The target is a HIT domain-containing protein from flowering plants (Mesangiospermae). Its binding site combines strands rich in hydrophobic side chains with loops bearing polar and aromatic groups.

Target sequence: MFWLQVLAFRDINPQAPTHILIIPKVKDGLTGLSKAEERHVEILGYLLYVAKVIAKQEGLEDGYRVVINDGPSGCQSVYHIHVHLLGGRQMNWPPG

Starting design, an 89-residue minibinder: SLNLSEEEKEELLKLISPYKGERRLIFISIILDKYPDISEKVKEKEVDKIAEEVFKEVKEKVGLSDEEIEKRKEAFKEEKKEIVKILNQ

A model of the two together, with the target as the first chain:
Amino acid sequence: MFWLQVLAFRDINPQAPTHILIIPKVKDGLTGLSKAEERHVEILGYLLYVAKVIAKQEGLEDGYRVVINDGPSGCQSVYHIHVHLLGGRQMNWPPG
Amino acid sequence: SLNLSEEEKEELLKLISPYKGERRLIFISIILDKYPDISEKVKEKEVDKIAEEVFKEVKEKVGLSDEEIEKRKEAFKEEKKEIVKILNQ
């Protein structure tokens, strides 16, 4: 499915049977969630919406997990904001 | 050369970690940043140019031999095709 403002693609080293990354095409200073400003509310909401649409396409009816890693302690490795969609197995609680 | 910021150089250094697994995201992020009008069909040749510059930086930063860098370029060929597909989705 085509998304005007975002790209979605599978992680090269998946941590679940479904592991998809969702990123804005235009960074607009969003290197991470902690850099968000009020003007970013719409794109952040859109990222979560796209995750929900893709989860349905992937058949994740029993549930899934959405993750945004921020900063070194959050294990962020690439400073272009990205949402992880994880599913297709039982997710562990607590996370990490 | 790419005229990389210090932040972009740090992201490129992630390519020297063979087990990180964010290699695909790093390339996509760099391409989106350097070619903001790439919303049209991405040419494989443009991805080749970017990949060559990235591998040059990695080779210099890590001190890889010519043989080592050529092995990484060869392994990248299939990933390049996937990156082009993603950018044109």

The target's strands contribute L7, A8, F9, R10, L21 and I23, and its loops contribute D11 to N13, K25, S77 to H80 and H82. All structures and outcomes here are computed predictions, and none has been measured in a laboratory.

The first design substitutes R to K at position 23, in binder helix 2, where the arginine only grazes target I12. In the prediction, this appears to have no effect on binding. The lysine makes no steady contact, and a new hydrogen bond from binder E22 to target H82 brings no evident benefit. The starting design is retained.

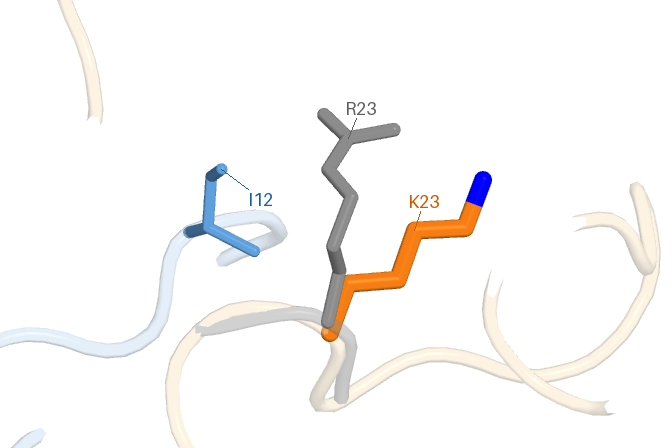
R to K at position 23 beside target I12, with the old side chain in gray, the new one in orange and target residues in blue. Each close-up shows one of several predicted models, with close polar atoms joined by dashes; the discussion ignores those that don't recur across predictions.

The second design substitutes E to N at position 11, in helix 1, where the glutamate hydrogen-bonds to the backbone of target Y79. In this variant, predicted binding is about as strong as in the best design so far, which stays unchanged. Asparagine preserves the hydrogen bond and rests against target V78, so a neutral amide seems an adequate replacement.

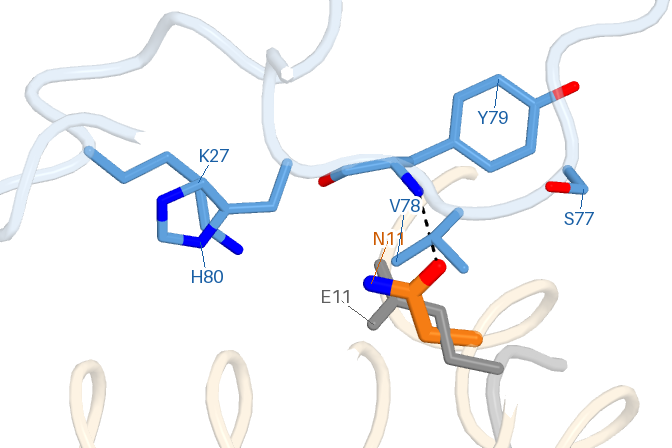
E to N at position 11, with target V78, Y79 and H80.

The third design combines L to W at position 25, I to V at position 86 and Q to T at position 89. Binder L25, in helix 2, sits among target L21, I23, V78 and H82. Binder I86, in helix 4, touches target F9, and the terminal Q89 touches target L7 and hydrogen-bonds to the backbone of target A8. For predicted binding, the combination is very harmful and is discarded. The binder can no longer be placed reliably. Tryptophan may be too bulky for the leucine's pocket, but the three effects cannot be separated.

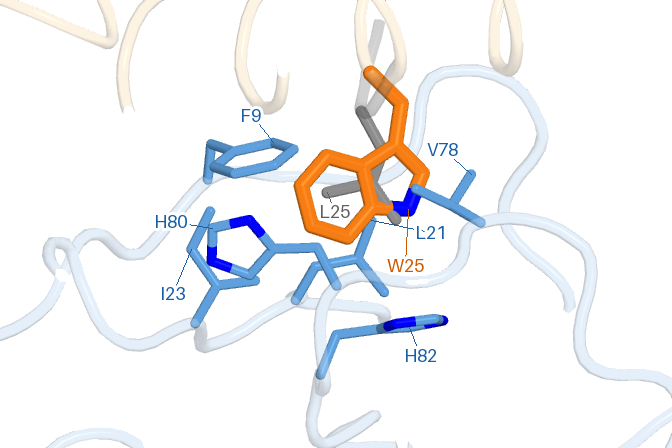
L to W at position 25, with target L21, I23, V78 and H82.

The fourth design substitutes I to F at position 86, changing only the helix 4 residue that meets target F9. This variant is predicted to bind worse and is not kept. Phenylalanine still reaches target F9, so no lost contact explains the decline. The shape of the side chain may matter here as well as its hydrophobicity.

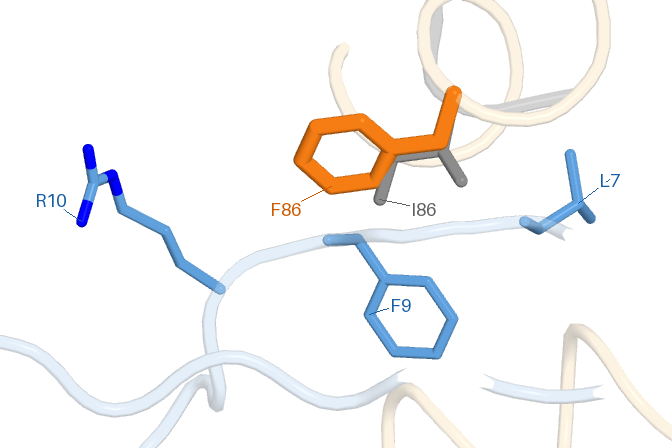
I to F at position 86, with target L7, F9 and R10.

The fifth design alters helix 2 with R to K at position 24, L to E at position 25 and I to V at position 28. The arginine lies against target F9 and I12 and hydrogen-bonds to the backbone of target R10, the leucine fills its pocket, and the isoleucine touches target F9. Computed affinity worsens greatly, and the set is dropped. Lysine keeps the hydrogen bond but loses target I12, valine makes only marginal contacts, and binder E22 and I26 lose target V78. The new glutamate lies among hydrophobic residues and near the like charge of target D11, a plausible penalty although it is not tested alone.

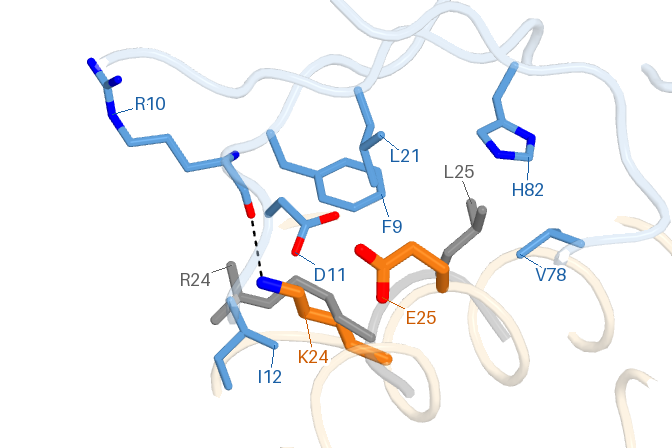
L to E at position 25 and R to K at position 24, with target F9, R10, D11, L21 and V78.

The sixth design substitutes K to S at position 14, in helix 1, where the lysine touches target S77 and hydrogen-bonds to its backbone. The substitution appears to leave modelled binding unchanged and is not adopted. Serine keeps neither interaction, which suggests that both are dispensable.

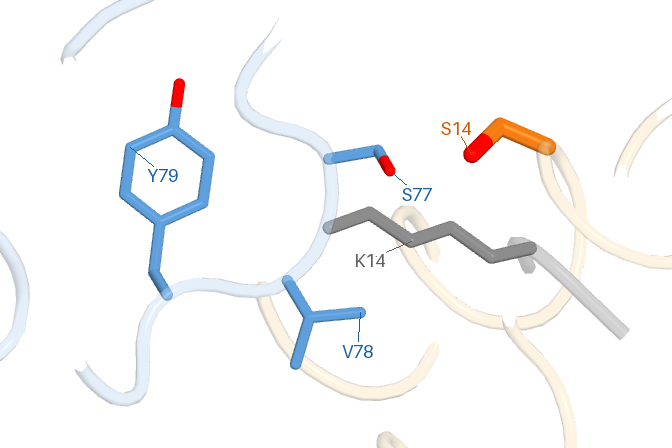
K to S at position 14, with target S77, V78 and Y79.

The seventh design substitutes E to D at position 7, a helix 1 residue that brushes target T31 and Y79. In this variant, binding is expected to be about as strong as in the best design so far, which stands. The shorter aspartate has no steady contact, but there was probably little to lose.

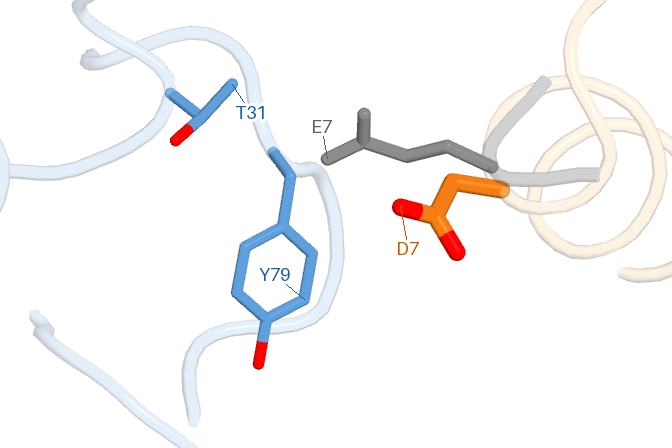
E to D at position 7, with target T31 and Y79.

The eighth design substitutes L to E at position 32, in helix 2, where the leucine rests on target L7 and K25. For predicted binding, this is harmful, and leucine is retained. Glutamate still touches target K25 but forms no salt bridge with it and loses target L7. Hydrophobic cover here seems more useful than an opposite charge near the lysine.

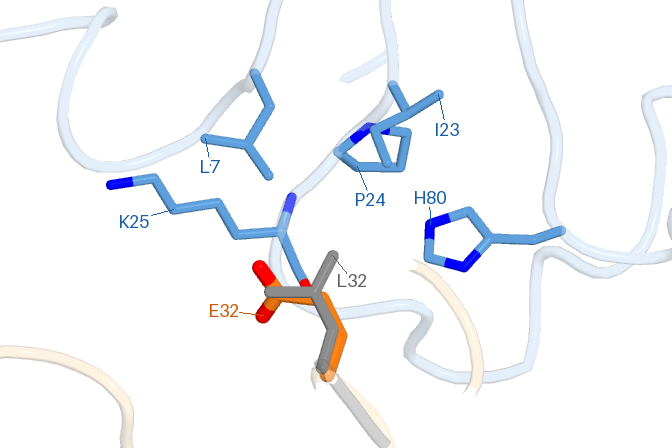
L to E at position 32, with target L7, I23 and K25.

The ninth design substitutes E to A at position 11, removing the side chain that hydrogen-bonds to the backbone of target Y79. The variant is predicted to bind about the same and is set aside. Alanine has no steady contact, while binder L25, E79 and I86 gain contacts with target F9, I12 and L7, respectively. Either the hydrogen bond contributes little or these gains offset its loss.

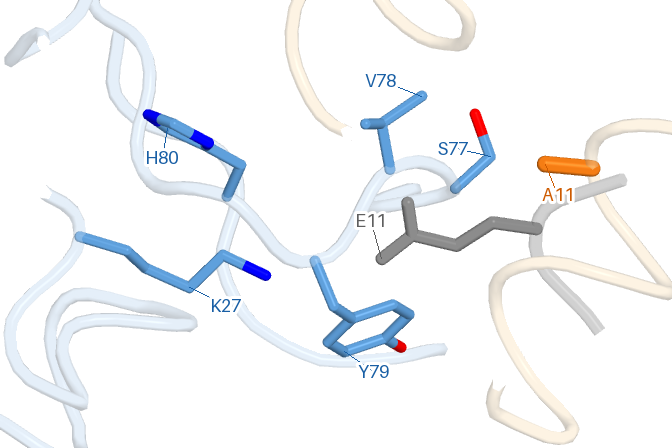
E to A at position 11, with target V78, Y79 and H80.

The tenth design substitutes R to A at position 23, truncating the side chain that skims target I12. Computed affinity is maintained, and the best design so far stays the same. Alanine has no steady target partner, so neither length nor positive charge seems necessary here.

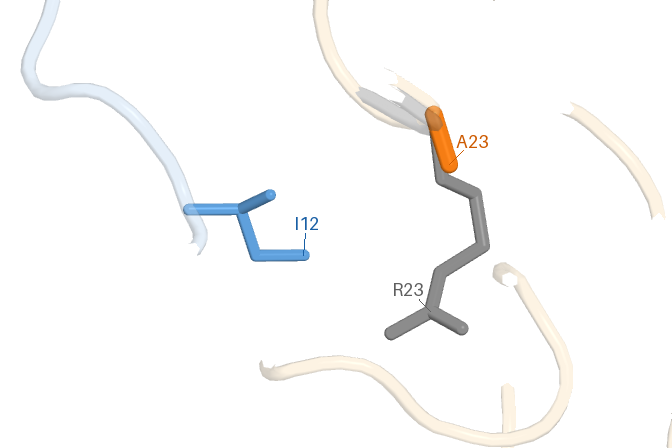
R to A at position 23, with target I12.

The eleventh design substitutes E to H at position 7, where the glutamate lightly touches target T31 and Y79. This appears to have no effect on predicted binding and is not carried forward. Like aspartate, histidine makes no lasting contact, consistent with a position at the rim of the interface.

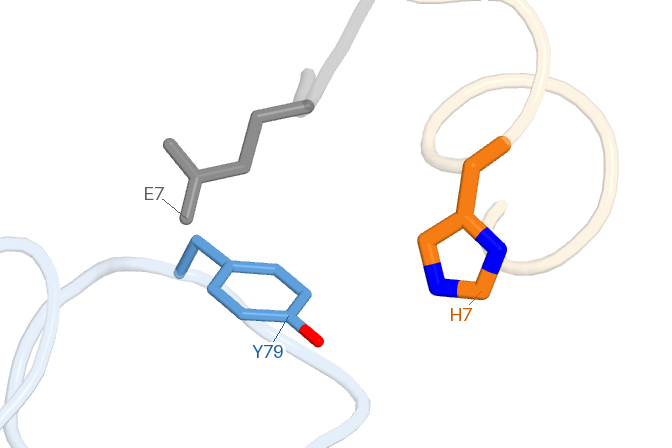
E to H at position 7 near target Y79, with the old binder laid onto the new pose.

The twelfth design substitutes I to P at position 38, a binder loop residue without steady target contact. In this variant, predicted binding is stronger, and it becomes the best design so far. Proline does not engage the target either, but binder L25 gains contact with target F9, and binder E79 with target I12. Both contacts also arise in neutral variants, so they do not explain the gain. Proline restricts the backbone and may steady the loop and its neighbouring helices.

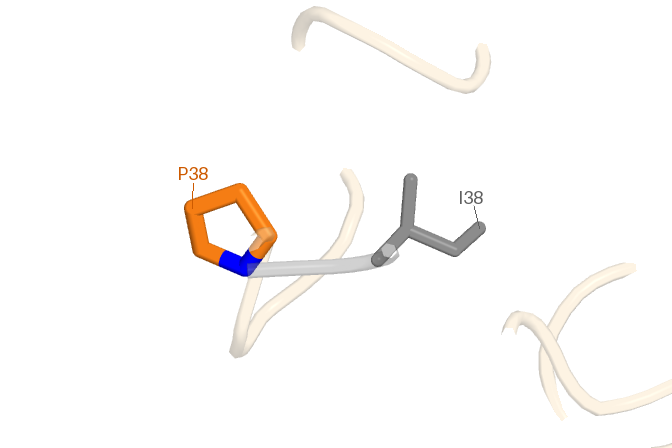
I to P at position 38, with no target residue close enough to be drawn.

The thirteenth design, which carries that proline, substitutes K to E at position 20, a loop residue that grazes target I12 and N13. For modelled binding, the charge reversal is inconsequential and is not kept. Glutamate only brushes target N13. Elsewhere, binder E11 gains a hydrogen bond to target S77 while binder E22 approaches the like charge of target D11, changes that may be minor or may cancel.

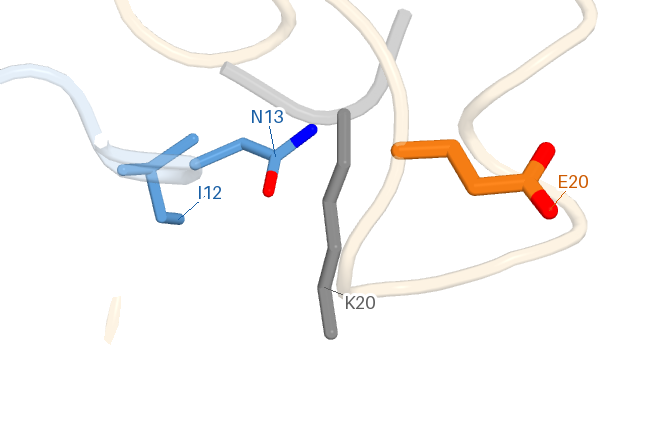
K to E at position 20, with target I12 and N13.

The fourteenth design substitutes I to S at position 16, a helix 1 residue with no steady target partner. This variant is predicted to bind better, so the serine joins P38 in the best design so far. Serine makes no steady contact either, and the contacts offer no explanation. An indirect effect on how the binder's helices settle together is possible.

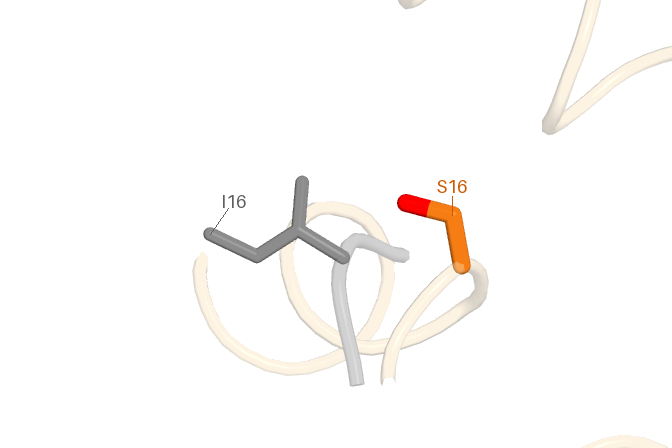
I to S at position 16, with the old binder laid onto the new pose and no target residue close enough to be drawn.

The fifteenth design repeats E to N at position 11 in this new background, where the glutamate touches target V78 and hydrogen-bonds to the backbone of target Y79. Predicted affinity is maintained, and glutamate stays. Asparagine keeps the hydrogen bond, and binder E7 gains a hydrogen bond to target T31 and a salt bridge with target K35. However, binder R24 and L25 lose target F9, and the arginine loses its bond to target R10. Gains at the rim may balance losses at the centre.

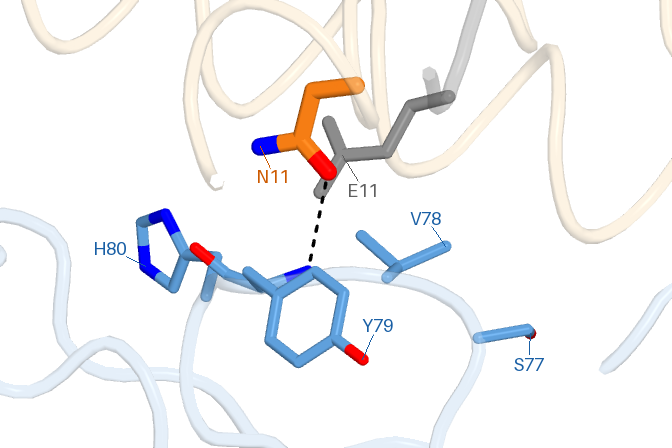
E to N at position 11, with target S77, V78, Y79 and H80.

The sixteenth design combines G to P at position 21 and I to L at position 26, both in helix 2, with D to E at position 66 in helix 4. The glycine skims target D11, I12 and N13, the isoleucine rests on target V78, and the aspartate has no steady contact. Together they appear to improve predicted binding, and all three are carried forward. Proline settles against target N13 and binder L15 gains target S77, whereas binder L26 only grazes target V78, binder E11 and E22 lose it, and binder E66 stays unengaged. Proline may both add contact surface and stiffen the start of helix 2, but no single substitution can be credited.

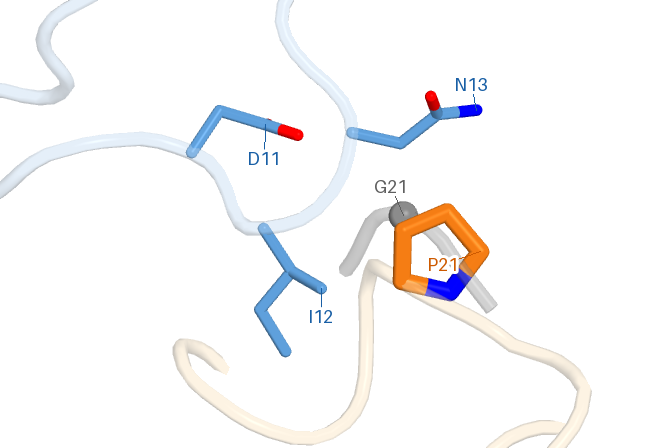
G to P at position 21, with target D11, I12 and N13.

The seventeenth design substitutes I to L at position 86, where the isoleucine now touches both target L7 and F9. In this variant, predicted binding is far weaker than in the best design so far, which is retained. Leucine keeps target F9 but loses target L7. Across the interface, binder E11 gives up target Y79 to binder E8, and binder L15 loses target S77. Together with the phenylalanine result, this suggests that the particular shape of isoleucine helps seat the binder.

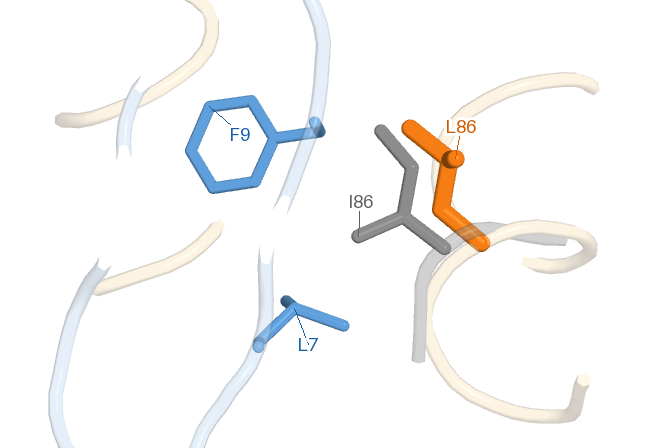
I to L at position 86, with target L7 and F9.

The eighteenth design combines E to K at position 11, I to L at position 86 and Q to K at position 89. The glutamate engages target Y79, the isoleucine target L7 and F9, and the glutamine target L7 and the backbone of target A8. For computed binding, the set is very harmful and is discarded. Binder K11 touches target Y79 without a hydrogen bond, binder L86 touches only target F9, and binder K89 merely brushes target M1 and F2. Losing the backbone bonds may contribute, but the leucine causes a large decline even alone.

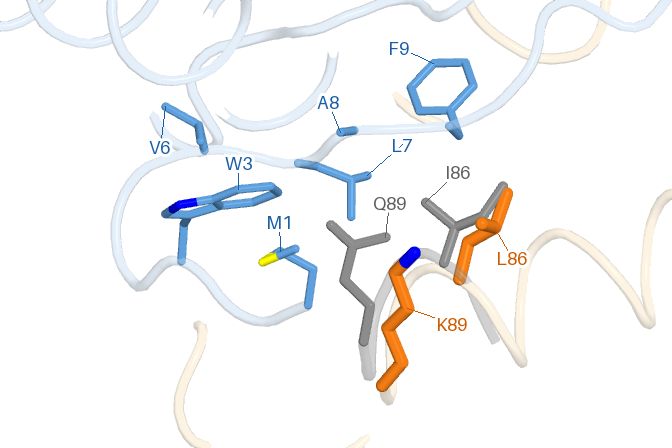
Q to K at position 89 and I to L at position 86, with target M1, L7, A8 and F9.

The nineteenth design combines R to F at position 24, S to T at position 29 and I to L at position 86. The arginine engages target F9, R10 and I12, the serine in helix 2 hydrogen-bonds to target H80, and the isoleucine spans target L7 and F9. This variant is predicted to bind far worse and is dropped. Phenylalanine and threonine preserve the packing but lose the hydrogen bonds to target R10 and H80, and leucine again misses target L7. Because the leucine could account for the decline, the value of those bonds remains uncertain.

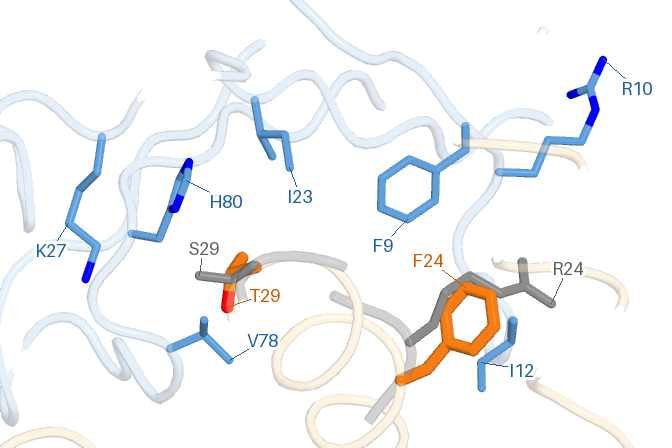
R to F at position 24 and S to T at position 29, with target F9, R10, I12 and H80.

The best design overall is the sixteenth, which is predicted to bind far better than the start. It carries I to S at position 16, G to P at position 21, I to L at position 26, I to P at position 38 and D to E at position 66.

Final sequence: SLNLSEEEKEELLKLSSPYKPERRLLFISIILDKYPDPSEKVKEKEVDKIAEEVFKEVKEKVGLSEEEIEKRKEAFKEEKKEIVKILNQ

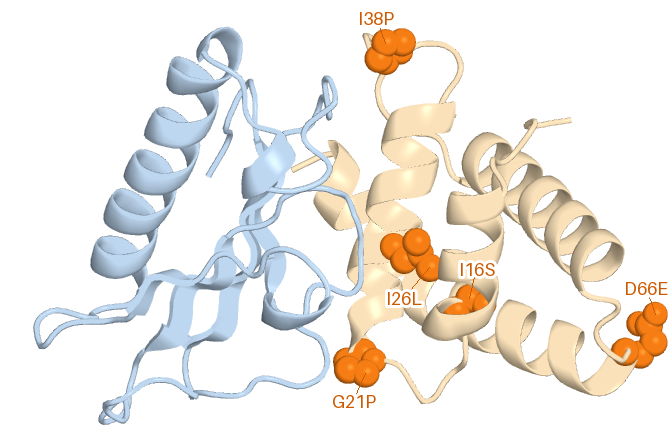
The whole final complex, with the target in pale blue, the binder in pale orange and the side chains that differ from the start as orange spheres.

Against this target, the predictions favor closely fitted aliphatic side chains over the hydrophobic strands. The clearest cases are isoleucine at binder position 86, against target L7 and F9, and leucine at position 32, against target L7 and K25. Binder L25 fills the pocket formed by target F9, L21, I23, V78 and H82, with binder I28 also covering target F9. Around them, binder R24, S29 and Q89 supply hydrogen bonds to the target's R10 backbone, H80 and A8 backbone, respectively. The evidence for keeping positions 24, 25, 28, 29 and 89 comes only from combined substitutions.

The predictions disfavor leucine or phenylalanine at position 86, glutamate at position 32 and, less certainly, a bulky or acidic residue at position 25. Positions 7, 11, 14, 20 and 23 tolerate the substitutions tried but gain nothing from them. Better predicted binding comes from leaving the hydrophobic core of the interface intact while placing proline at position 38 and serine at position 16, neither in steady contact with the target, and from adding binder P21, L26 and E66 as a set.